# A nanobody against a Haloferax ArsR family regulator

Our starting design is a nanobody of 118 residues, modelled with all three CDR loops against a patch of helices and loops on its target, an ArsR family transcriptional regulator from Haloferax.

Target sequence: MTSNMSGEPHTARSDRESLDQLFALLSHHYRRQILVLLAASNPRTVDAVTQVCLGSREGGREEERIRIGLHHVHLPKLEAEGYLEWDQTTDTIRRGQDFEAIEPALELLTAHPDALPGTWP

Starting nanobody: EVQLQASGGGLVQPGGSLRLSCAASGIDFRFDTMSWYRQAPGKQREVVATIPLVGGKKYQDSVEGRFTISRDMAKNTVYLQMNSLKPEDTAVYFCNAQLEDLDVTEYWGQGTQVTVSS

A model of the two together, with the target as the first chain:
């Protein structure tokens, strides 16, 4: 590699850093739920994702908080890592170019949720 | 074409057990929610148990503790384990699957008869 040290973040990223990033993204239950939903069916509307994240809770204020978090925190984080593509015009999400890299891990955890403390996703 | 194939019904004595299965075919995706419904003669169809992809299982009060819904994601199949069966559980049991999106799509399987009789 000739003179590439100053400008290429991808060439500086190790396998360890990639795994750390994955676990950081999985540290929030809404991001886990988004990824599991995309693994199950692609594409999804943000409306459908919001209803799943809301669950059996009453809508209104709580639903609005979820929508705000999705738009400002969770969807941008997942999109930045290439796990989803977010079309804000139609407010839909689809699997991103790097989704295949994490899909086996998602399937493993979904098939074996009792291997984890607490609830998956 | 999407198909839900329900099986496992039959005639059992009170206190007996049955396990219903419902396999989904003709799809390359997984549903958000799968459920079992039942319809007794002369009554409206009612939900018995629901298992969502995200969230907890839910049961009708009259079956909680006796029935267990479960799901095999790899086989795209939902099960209903029915223990301590009573005559009032006699009904045609239907599986149902939903995908939450713009035009929520709902699918029904054909029913399987469960009869609990002495």
């Amino acid at each position: 590699m000739t003179s590439n040290m100053s400008g290429e973040p991808h060439t500086a990223r190790s396998d360890r850093e990639s795994l750390d990033q994955l676990f950081a993204l999985l540290s929030h239950h809404y991001r886990r739920q988004i990824l599991v939903l995309l693994a199950a069916s692609n594409p999804r509307t943000v409306d459908a994702v919001t209803q799943v994240c809301l669950g059996s809770r009453e809508g209104g204020r709580e639903e609005e908080r979820i929508r705000i978090g999705l738009h400002h925190v969770h969807l941008p984080k997942l999109e930045a890592e290439g796990y989803l593509e977010w079309d804000q015009t139609t407010d839909t999400i689809r699997r991103g170019q790097d989704f295949e890299a994490i899909e086996p891990a998602l399937e493993l955890l979904t098939a074996h949720p009792d291997a984890l403390p607490g609830t998956w996703p | 074409e999407v198909q839900l194939q329900a099986s496992g019904g039959g005639l059992v004595q009170p206190g007996g057990s049955l396990r219903l299965s419902c396999a989904a075919s003709g799809i390359d995706f997984r549903f958000d929610t799968m459920s079992w419904y039942r319809q007794a003669p002369g009554k409206q169809r009612e939900v018995v148990a629901t298992i969502p992809l995200v969230g907890g299982k839910k049961y009708q009060d009259s079956v909680e503790g006796r029935f267990t819904i479960s799901r095999d994601m790899a086989k795209n199949t939902v099960y209903l384990q029915m223990n301590s069966l009573k005559p009032e559980d006699t009904a045609v049991y239907f599986c149902n699957a939903q995908l939450e999106d713009l035009d929520v799509t709902e699918y029904w399987g054909q029913g399987t008869q469960v009869t609990v009789s002495s």

Numbering runs sequentially along each chain, without an antibody scheme. Every structure and every change in binding we discuss is computed rather than measured.

In CDR1, Phe29 rests on the target's Ser41, Arg30 holds its Ala40, and Asp32 forms a salt bridge with its Arg44. In CDR2, Leu53 lies against the target's Val36 and Leu37, and Val54 against its Gln33, Leu37, Val52 and Pro121. From CDR3, Asp101 and Leu102 meet the target's Thr45, while framework Met73 touches its Thr110.

Each mutant is built on the running best and compared with it, and all replacements are in the nanobody.

## 1. Arginine 30 to aspartate

Arg30, in CDR1, leans on the target's Ala40, and their backbones share a hydrogen bond. With aspartate here, the binder is expected to bind less tightly.

The mutant has no reliable placement on the target. Aspartate could make the same backbone bond, so the shorter side chain or reversed charge is probably responsible.

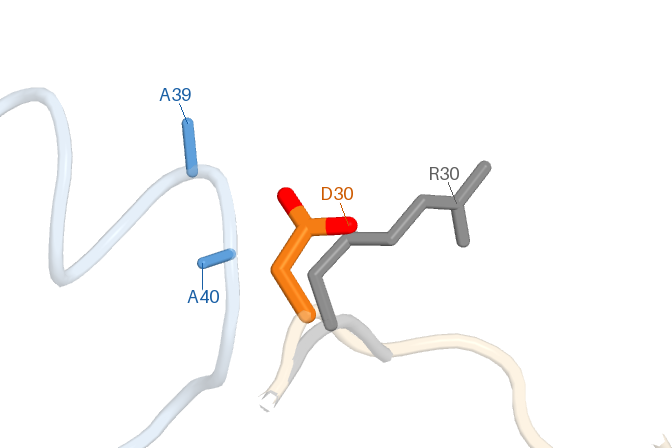
Arginine 30 to aspartate, overlaid on the earlier pose near the target's Ala39 and Ala40, with the old side chain gray, the new one orange and target residues blue. Each close-up shows one of several predicted models, with close polar atoms joined by dashes; the text goes by what most predictions agree on, which may be fewer bonds.

## 2. Arginine 30 to glutamate, valine 54 to serine

Arg30 holds the target's Ala40, while Val54, in CDR2, nestles among its Gln33, Leu37, Val52 and Pro121. According to the prediction, this mutant binds worse than the running best.

Its position is uncertain. Reversing a charge could hurt, as could putting a hydroxyl in a largely hydrophobic patch, and we cannot separate the two.

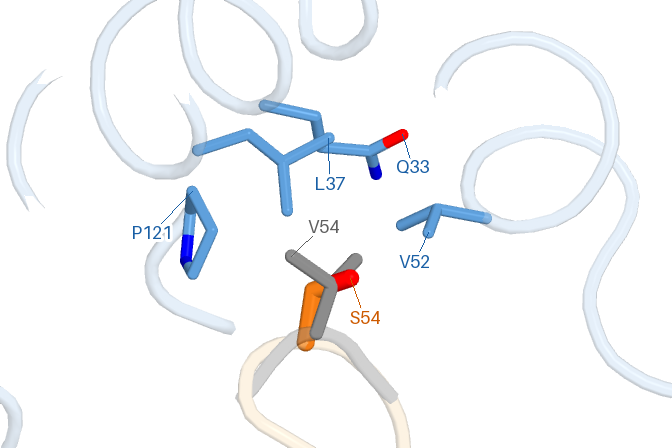
Valine 54 to serine, overlaid on the earlier pose, with the target's Gln33, Leu37, Val52 and Pro121.

## 3. Phenylalanine 29 to methionine

The ring of Phe29, in CDR1, lies against the target's Ser41. Looking at methionine here, the predicted verdict is unfavorable.

No dependable binding arrangement emerges. Methionine is hydrophobic too, but a flexible chain may support the loop less well than a rigid ring.

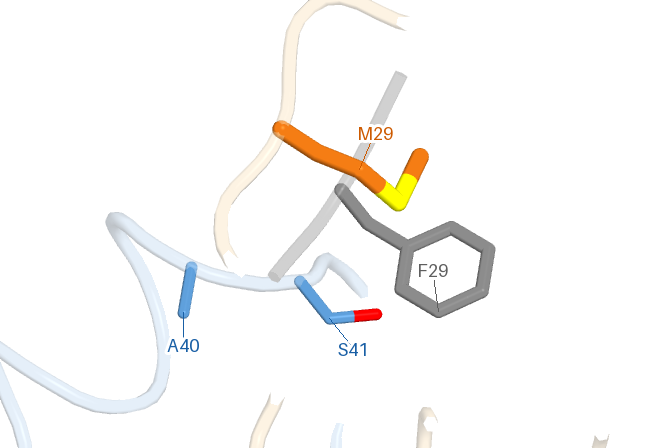
Phenylalanine 29 to methionine, beside the target's Ala40 and Ser41.

## 4. Aspartate 32 to glutamate, leucine 102 to asparagine

Asp32, in CDR1, pairs with the target's Arg44, and Leu102, in CDR3, rests on its Thr45. If we make both replacements, the binder is predicted to bind less strongly.

We cannot trust the resulting contacts. Glutamate's extra carbon may misalign the salt bridge, or asparagine may be too polar to stand in for leucine.

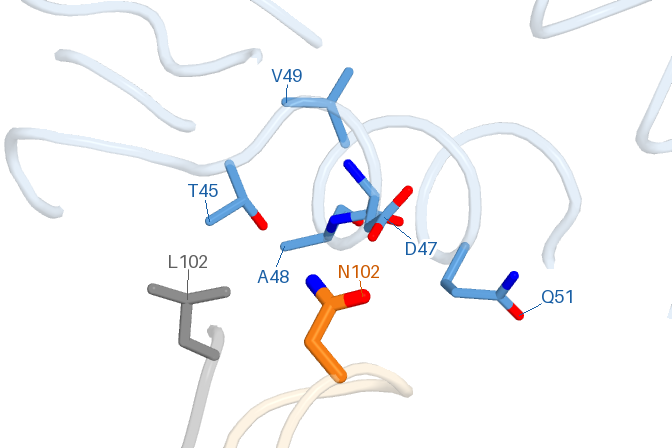
Leucine 102 to asparagine, overlaid on the earlier pose, with the target's Thr45, Asp47, Ala48, Val49 and Gln51.

## 5. Aspartate 32 to asparagine, valine 54 to alanine

Asp32 supplies the salt bridge to the target's Arg44, and Val54 fills the patch around its Leu37 and Val52. Once this mutant is considered, binding is expected to decrease.

The complex is again poorly defined. Asparagine gives up the charge and alanine gives up bulk, and either loss might suffice.

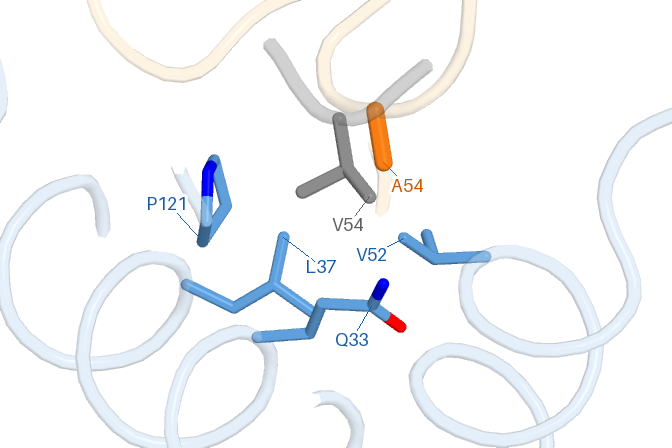
Valine 54 to alanine, overlaid on the earlier pose, among the target's Gln33, Leu37, Val52 and Pro121.

## 6. Leucine 53 to isoleucine, leucine 99 to tyrosine

Leu53, in CDR2, contacts the target's Val36 and Leu37, while Leu99, in CDR3, only grazes its Ser41 and Arg44. With these replacements, the binder is expected to bind less tightly.

The prediction settles on no clear placement. Isoleucine branches nearer the backbone and tyrosine needs more room, so either may fit awkwardly.

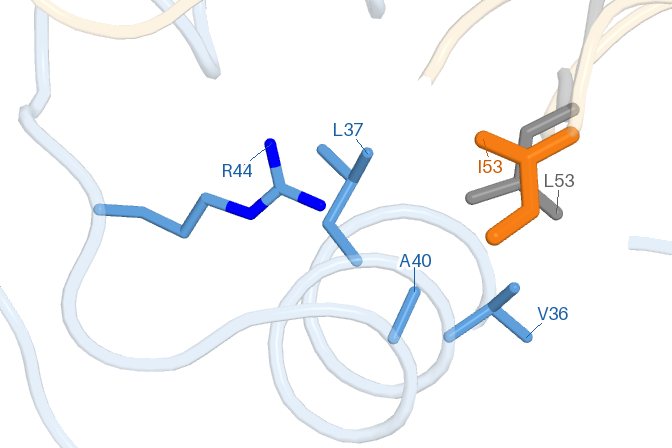
Leucine 53 to isoleucine, near the target's Val36, Leu37, Ala40 and Arg44.

## 7. Arginine 30 to leucine

We return to Arg30 and its hold on the target's Ala40. According to the prediction, the leucine mutant binds worse than the running best.

Its docking is uncertain. Leucine adds no negative charge, so repulsion alone cannot explain the results here. Arginine's reach or positive charge seems useful in itself.

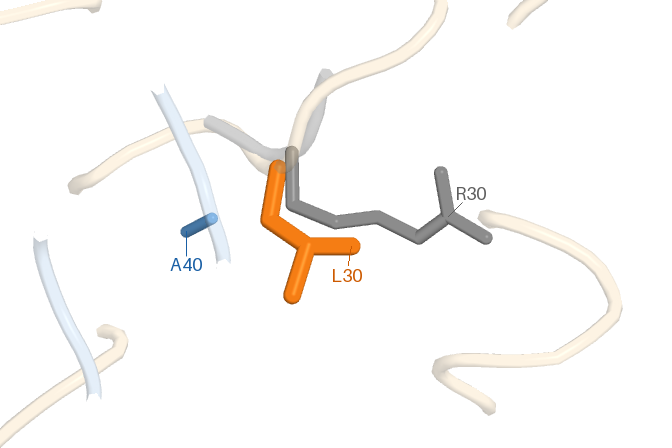
Arginine 30 to leucine, overlaid on the earlier pose beside the target's Ala40.

## 8. Glycine 55 to alanine

Gly55, in CDR2, has no consistent contact with the target. Looking at alanine here, the computed verdict is unfavorable.

The mutant lacks a convincing binding position, and no lost contact explains why. Glycine permits unusual backbone angles, which may help the loop present neighboring Val54.

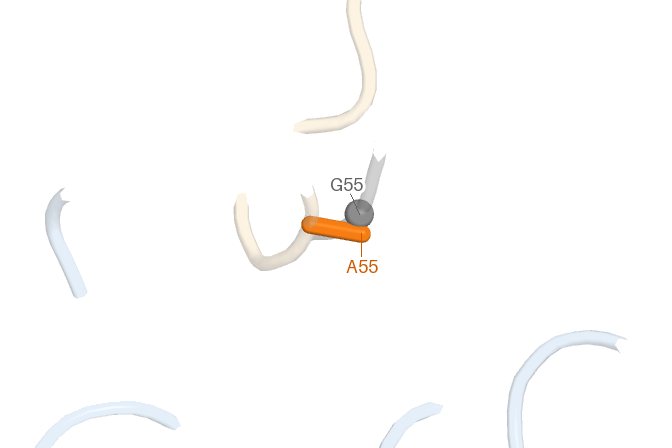
Glycine 55 to alanine, with no target residue close enough to draw.

## 9. Proline 52 to arginine

Pro52, also in CDR2, makes no lasting contact with the target. If it becomes arginine, the binder is predicted to bind more strongly, and this mutant becomes the running best.

Arg52 makes no lasting contact either, so the effect is presumably indirect. Removing proline may relax the loop, or the positive charge may help from a distance.

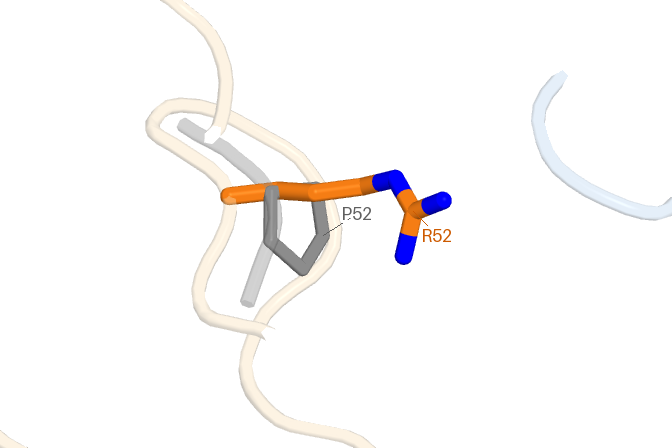
Proline 52 to arginine, with no target residue within drawing range.

## 10. Leucine 99 to glutamate

Leu99, in CDR3, brushes the target's Ser41 and Arg44. Once glutamate is considered, binding is expected to decrease relative to the running best.

Glu99 only skims Ser41 and forms no salt bridge with Arg44. An unpaired charge is probably less comfortable here than a moderately sized hydrocarbon.

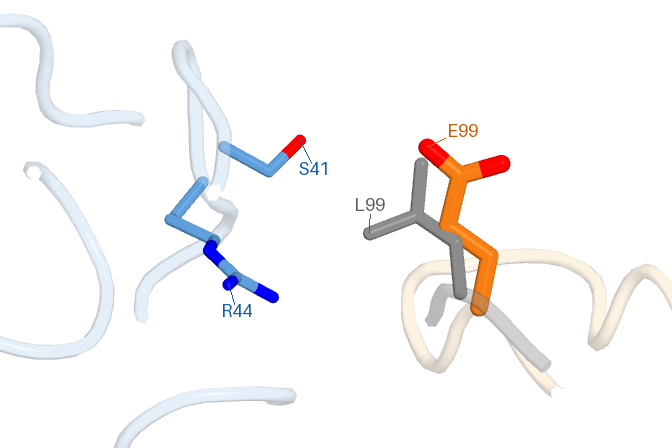
Leucine 99 to glutamate, with the target's Ser41 and Arg44.

## 11. Aspartate 32 to glutamate, aspartate 101 to proline

Asp32 pairs with the target's Arg44, while Asp101, in CDR3, now only lightly touches its Thr45 and Ala48. With both replacements, the binder is expected to bind far less tightly.

No credible arrangement emerges. Proline restricts the backbone and lacks an amide hydrogen, which could disrupt CDR3, but the longer acid at position 32 may share the blame.

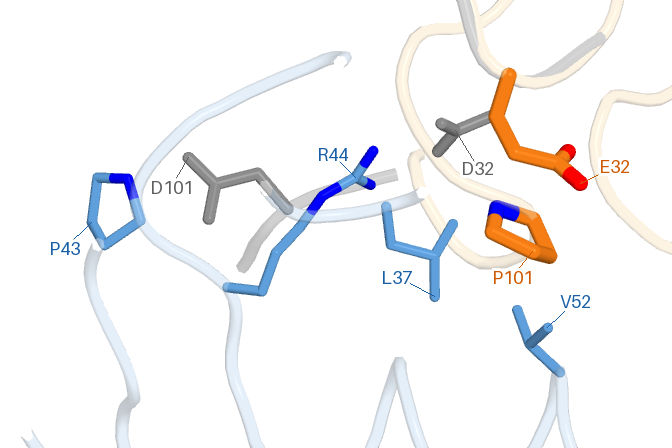
Aspartate 101 to proline and aspartate 32 to glutamate, overlaid on the earlier pose, with the target's Leu37, Pro43, Arg44 and Val52.

## 12. Glutamate 100 to glutamine

Glu100, in CDR3, makes a backbone hydrogen bond to the target's Arg44 and rests on its Ala48. According to the prediction, the glutamine mutant binds better, so we carry it forward alongside Arg52.

Gln100 keeps the hydrogen bond but drops the Ala48 contact. That bond needs no side-chain charge, so a neutral amide may be easier to accommodate, although the contacts do not explain the gain.

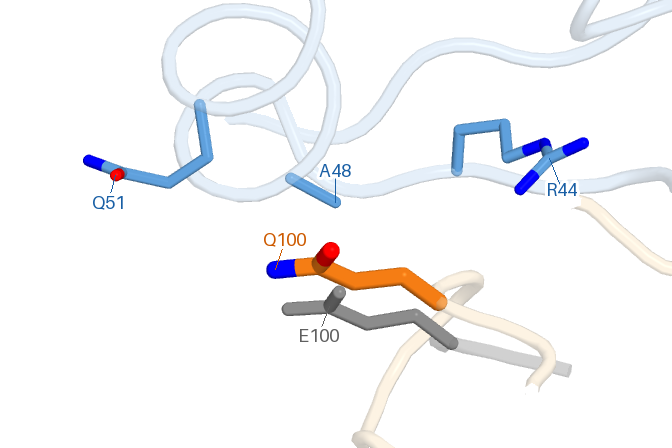
Glutamate 100 to glutamine, near the target's Arg44, Ala48 and Gln51.

## 13. Valine 54 to alanine

Val54 still sits among the target's Gln33, Leu37, Val52 and Pro121, and this time it changes alone. Looking at alanine, the predicted verdict is strongly unfavorable.

The nanobody loses its well-defined placement. Valine's branched side chain appears to be an anchor, which may also account for the earlier losses involving serine and alanine here.

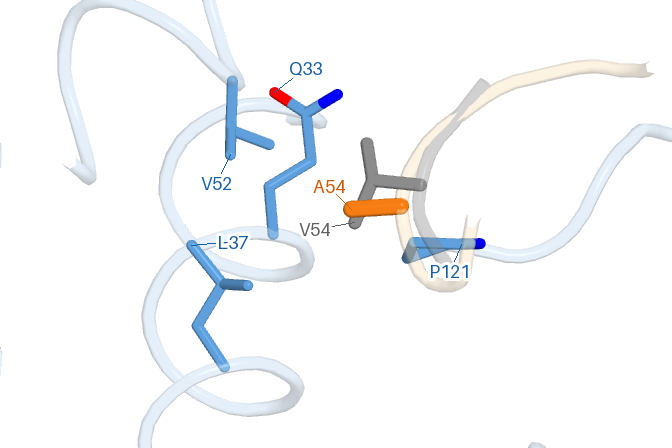
Valine 54 to alanine, facing the target's Gln33, Leu37, Val52 and Pro121.

## 14. Aspartate 28 to threonine, aspartate 103 to glycine

Neither Asp28, in CDR1, nor Asp103, in CDR3, regularly touches the target. If both are replaced, the binder is predicted to bind much more strongly, and we keep the pair in the running best.

The new residues also stay clear of the target, but the binder's Leu102 gains contact with the target's Arg44, while Val54 loses Pro121. Shedding negative charge may help, or glycine may let CDR3 settle differently. Neither replacement can claim the credit alone.

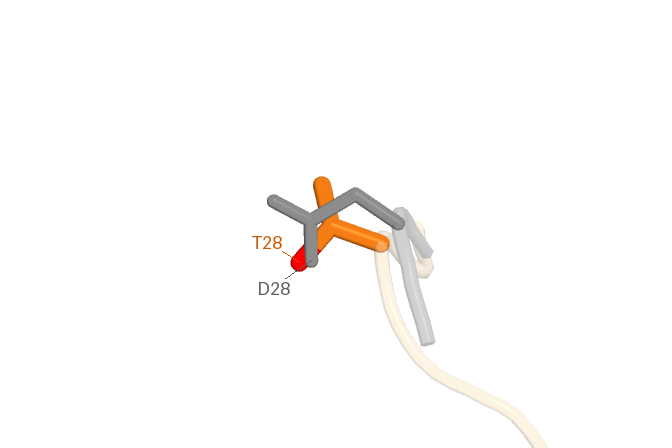
Aspartate 28 to threonine, with no target residue near enough to show.

## 15. Arginine 30 to lysine

Arg30 retains its backbone hydrogen bond and packing with the target's Ala40. Once lysine is considered, binding is expected to stay about level, and the running best keeps arginine.

Lys30 preserves both interactions. Set beside aspartate and leucine, this suggests that a long, positive side chain matters more than arginine's particular tip.

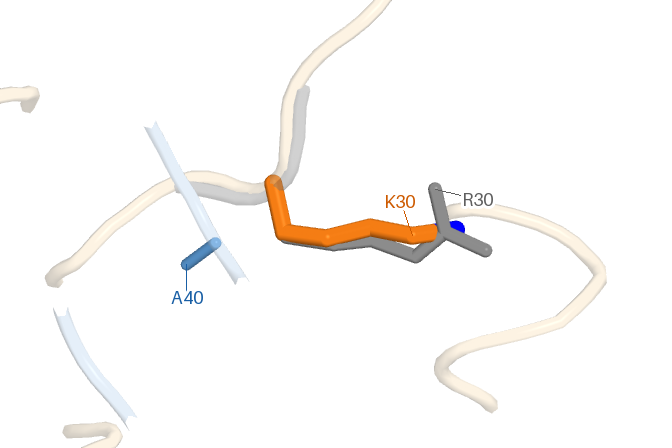
Arginine 30 to lysine, beside the target's Ala40.

## 16. Aspartate 101 to glycine

In the running best, Asp101 hydrogen-bonds to the target's Ser41 and Thr45, with backbone atoms involved at Thr45. With glycine here, the binder is expected to bind far less tightly.

Only the backbone-to-backbone bond with Thr45 survives, and Val54 regains the target's Pro121 without making up the loss. Aspartate probably both supplies a polar partner and steadies the loop.

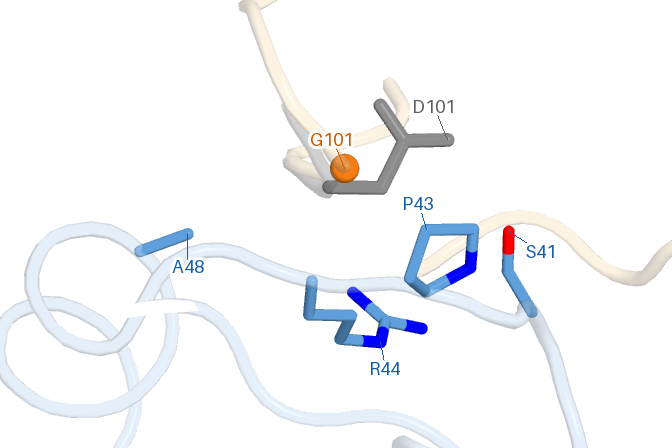
Aspartate 101 to glycine, with the target's Ser41, Pro43, Arg44 and Ala48.

## What this target wants

The best design overall is mutant 14, carrying Thr28, Arg52, Gln100 and Gly103. It has a confidently modelled interface and is predicted to bind far better than the start.

Final nanobody: EVQLQASGGGLVQPGGSLRLSCAASGITFRFDTMSWYRQAPGKQREVVATIRLVGGKKYQDSVEGRFTISRDMAKNTVYLQMNSLKPEDTAVYFCNAQLQDLGVTEYWGQGTQVTVSS

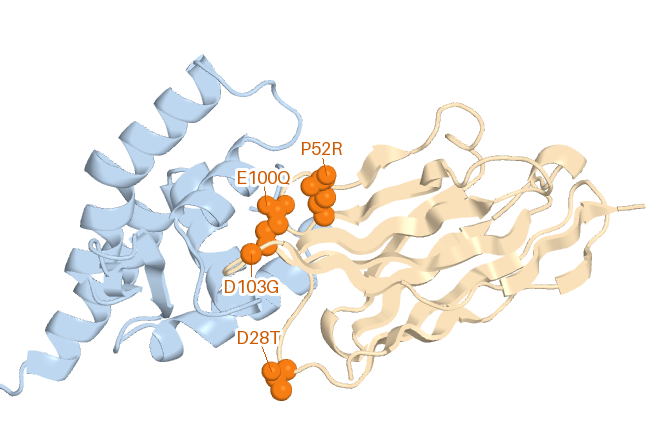
The final complex, with the target pale blue, the nanobody pale orange and side chains that differ from the start as orange spheres.

The predictions favor a branched hydrophobic residue at binder position 54, against the target's Gln33, Leu37 and Val52. In CDR1, they favor phenylalanine at 29 on the target's Ser41, and arginine or lysine at 30 on its Ala40. Asp32 keeps its salt bridge to the target's Arg44, though it was never changed alone.

In CDR3, they favor aspartate at 101, bonded to the target's Ser41 and Thr45, and neutral glutamine at 100, with a backbone bond to its Arg44. Leucines flank this pair, with Leu99 on the target's Ser41 and Leu102 on its Pro43 and Arg44.

The predictions argue against shrinking Val54, stripping Asp101 of its side chain, putting acids at 30 or 99, or adding bulk at Gly55. The gains come from changes that make the binder less negative, mostly outside direct contact, although loop shape could matter as much as charge. They favor keeping the acids that have partners on the target and trying replacements for those that do not.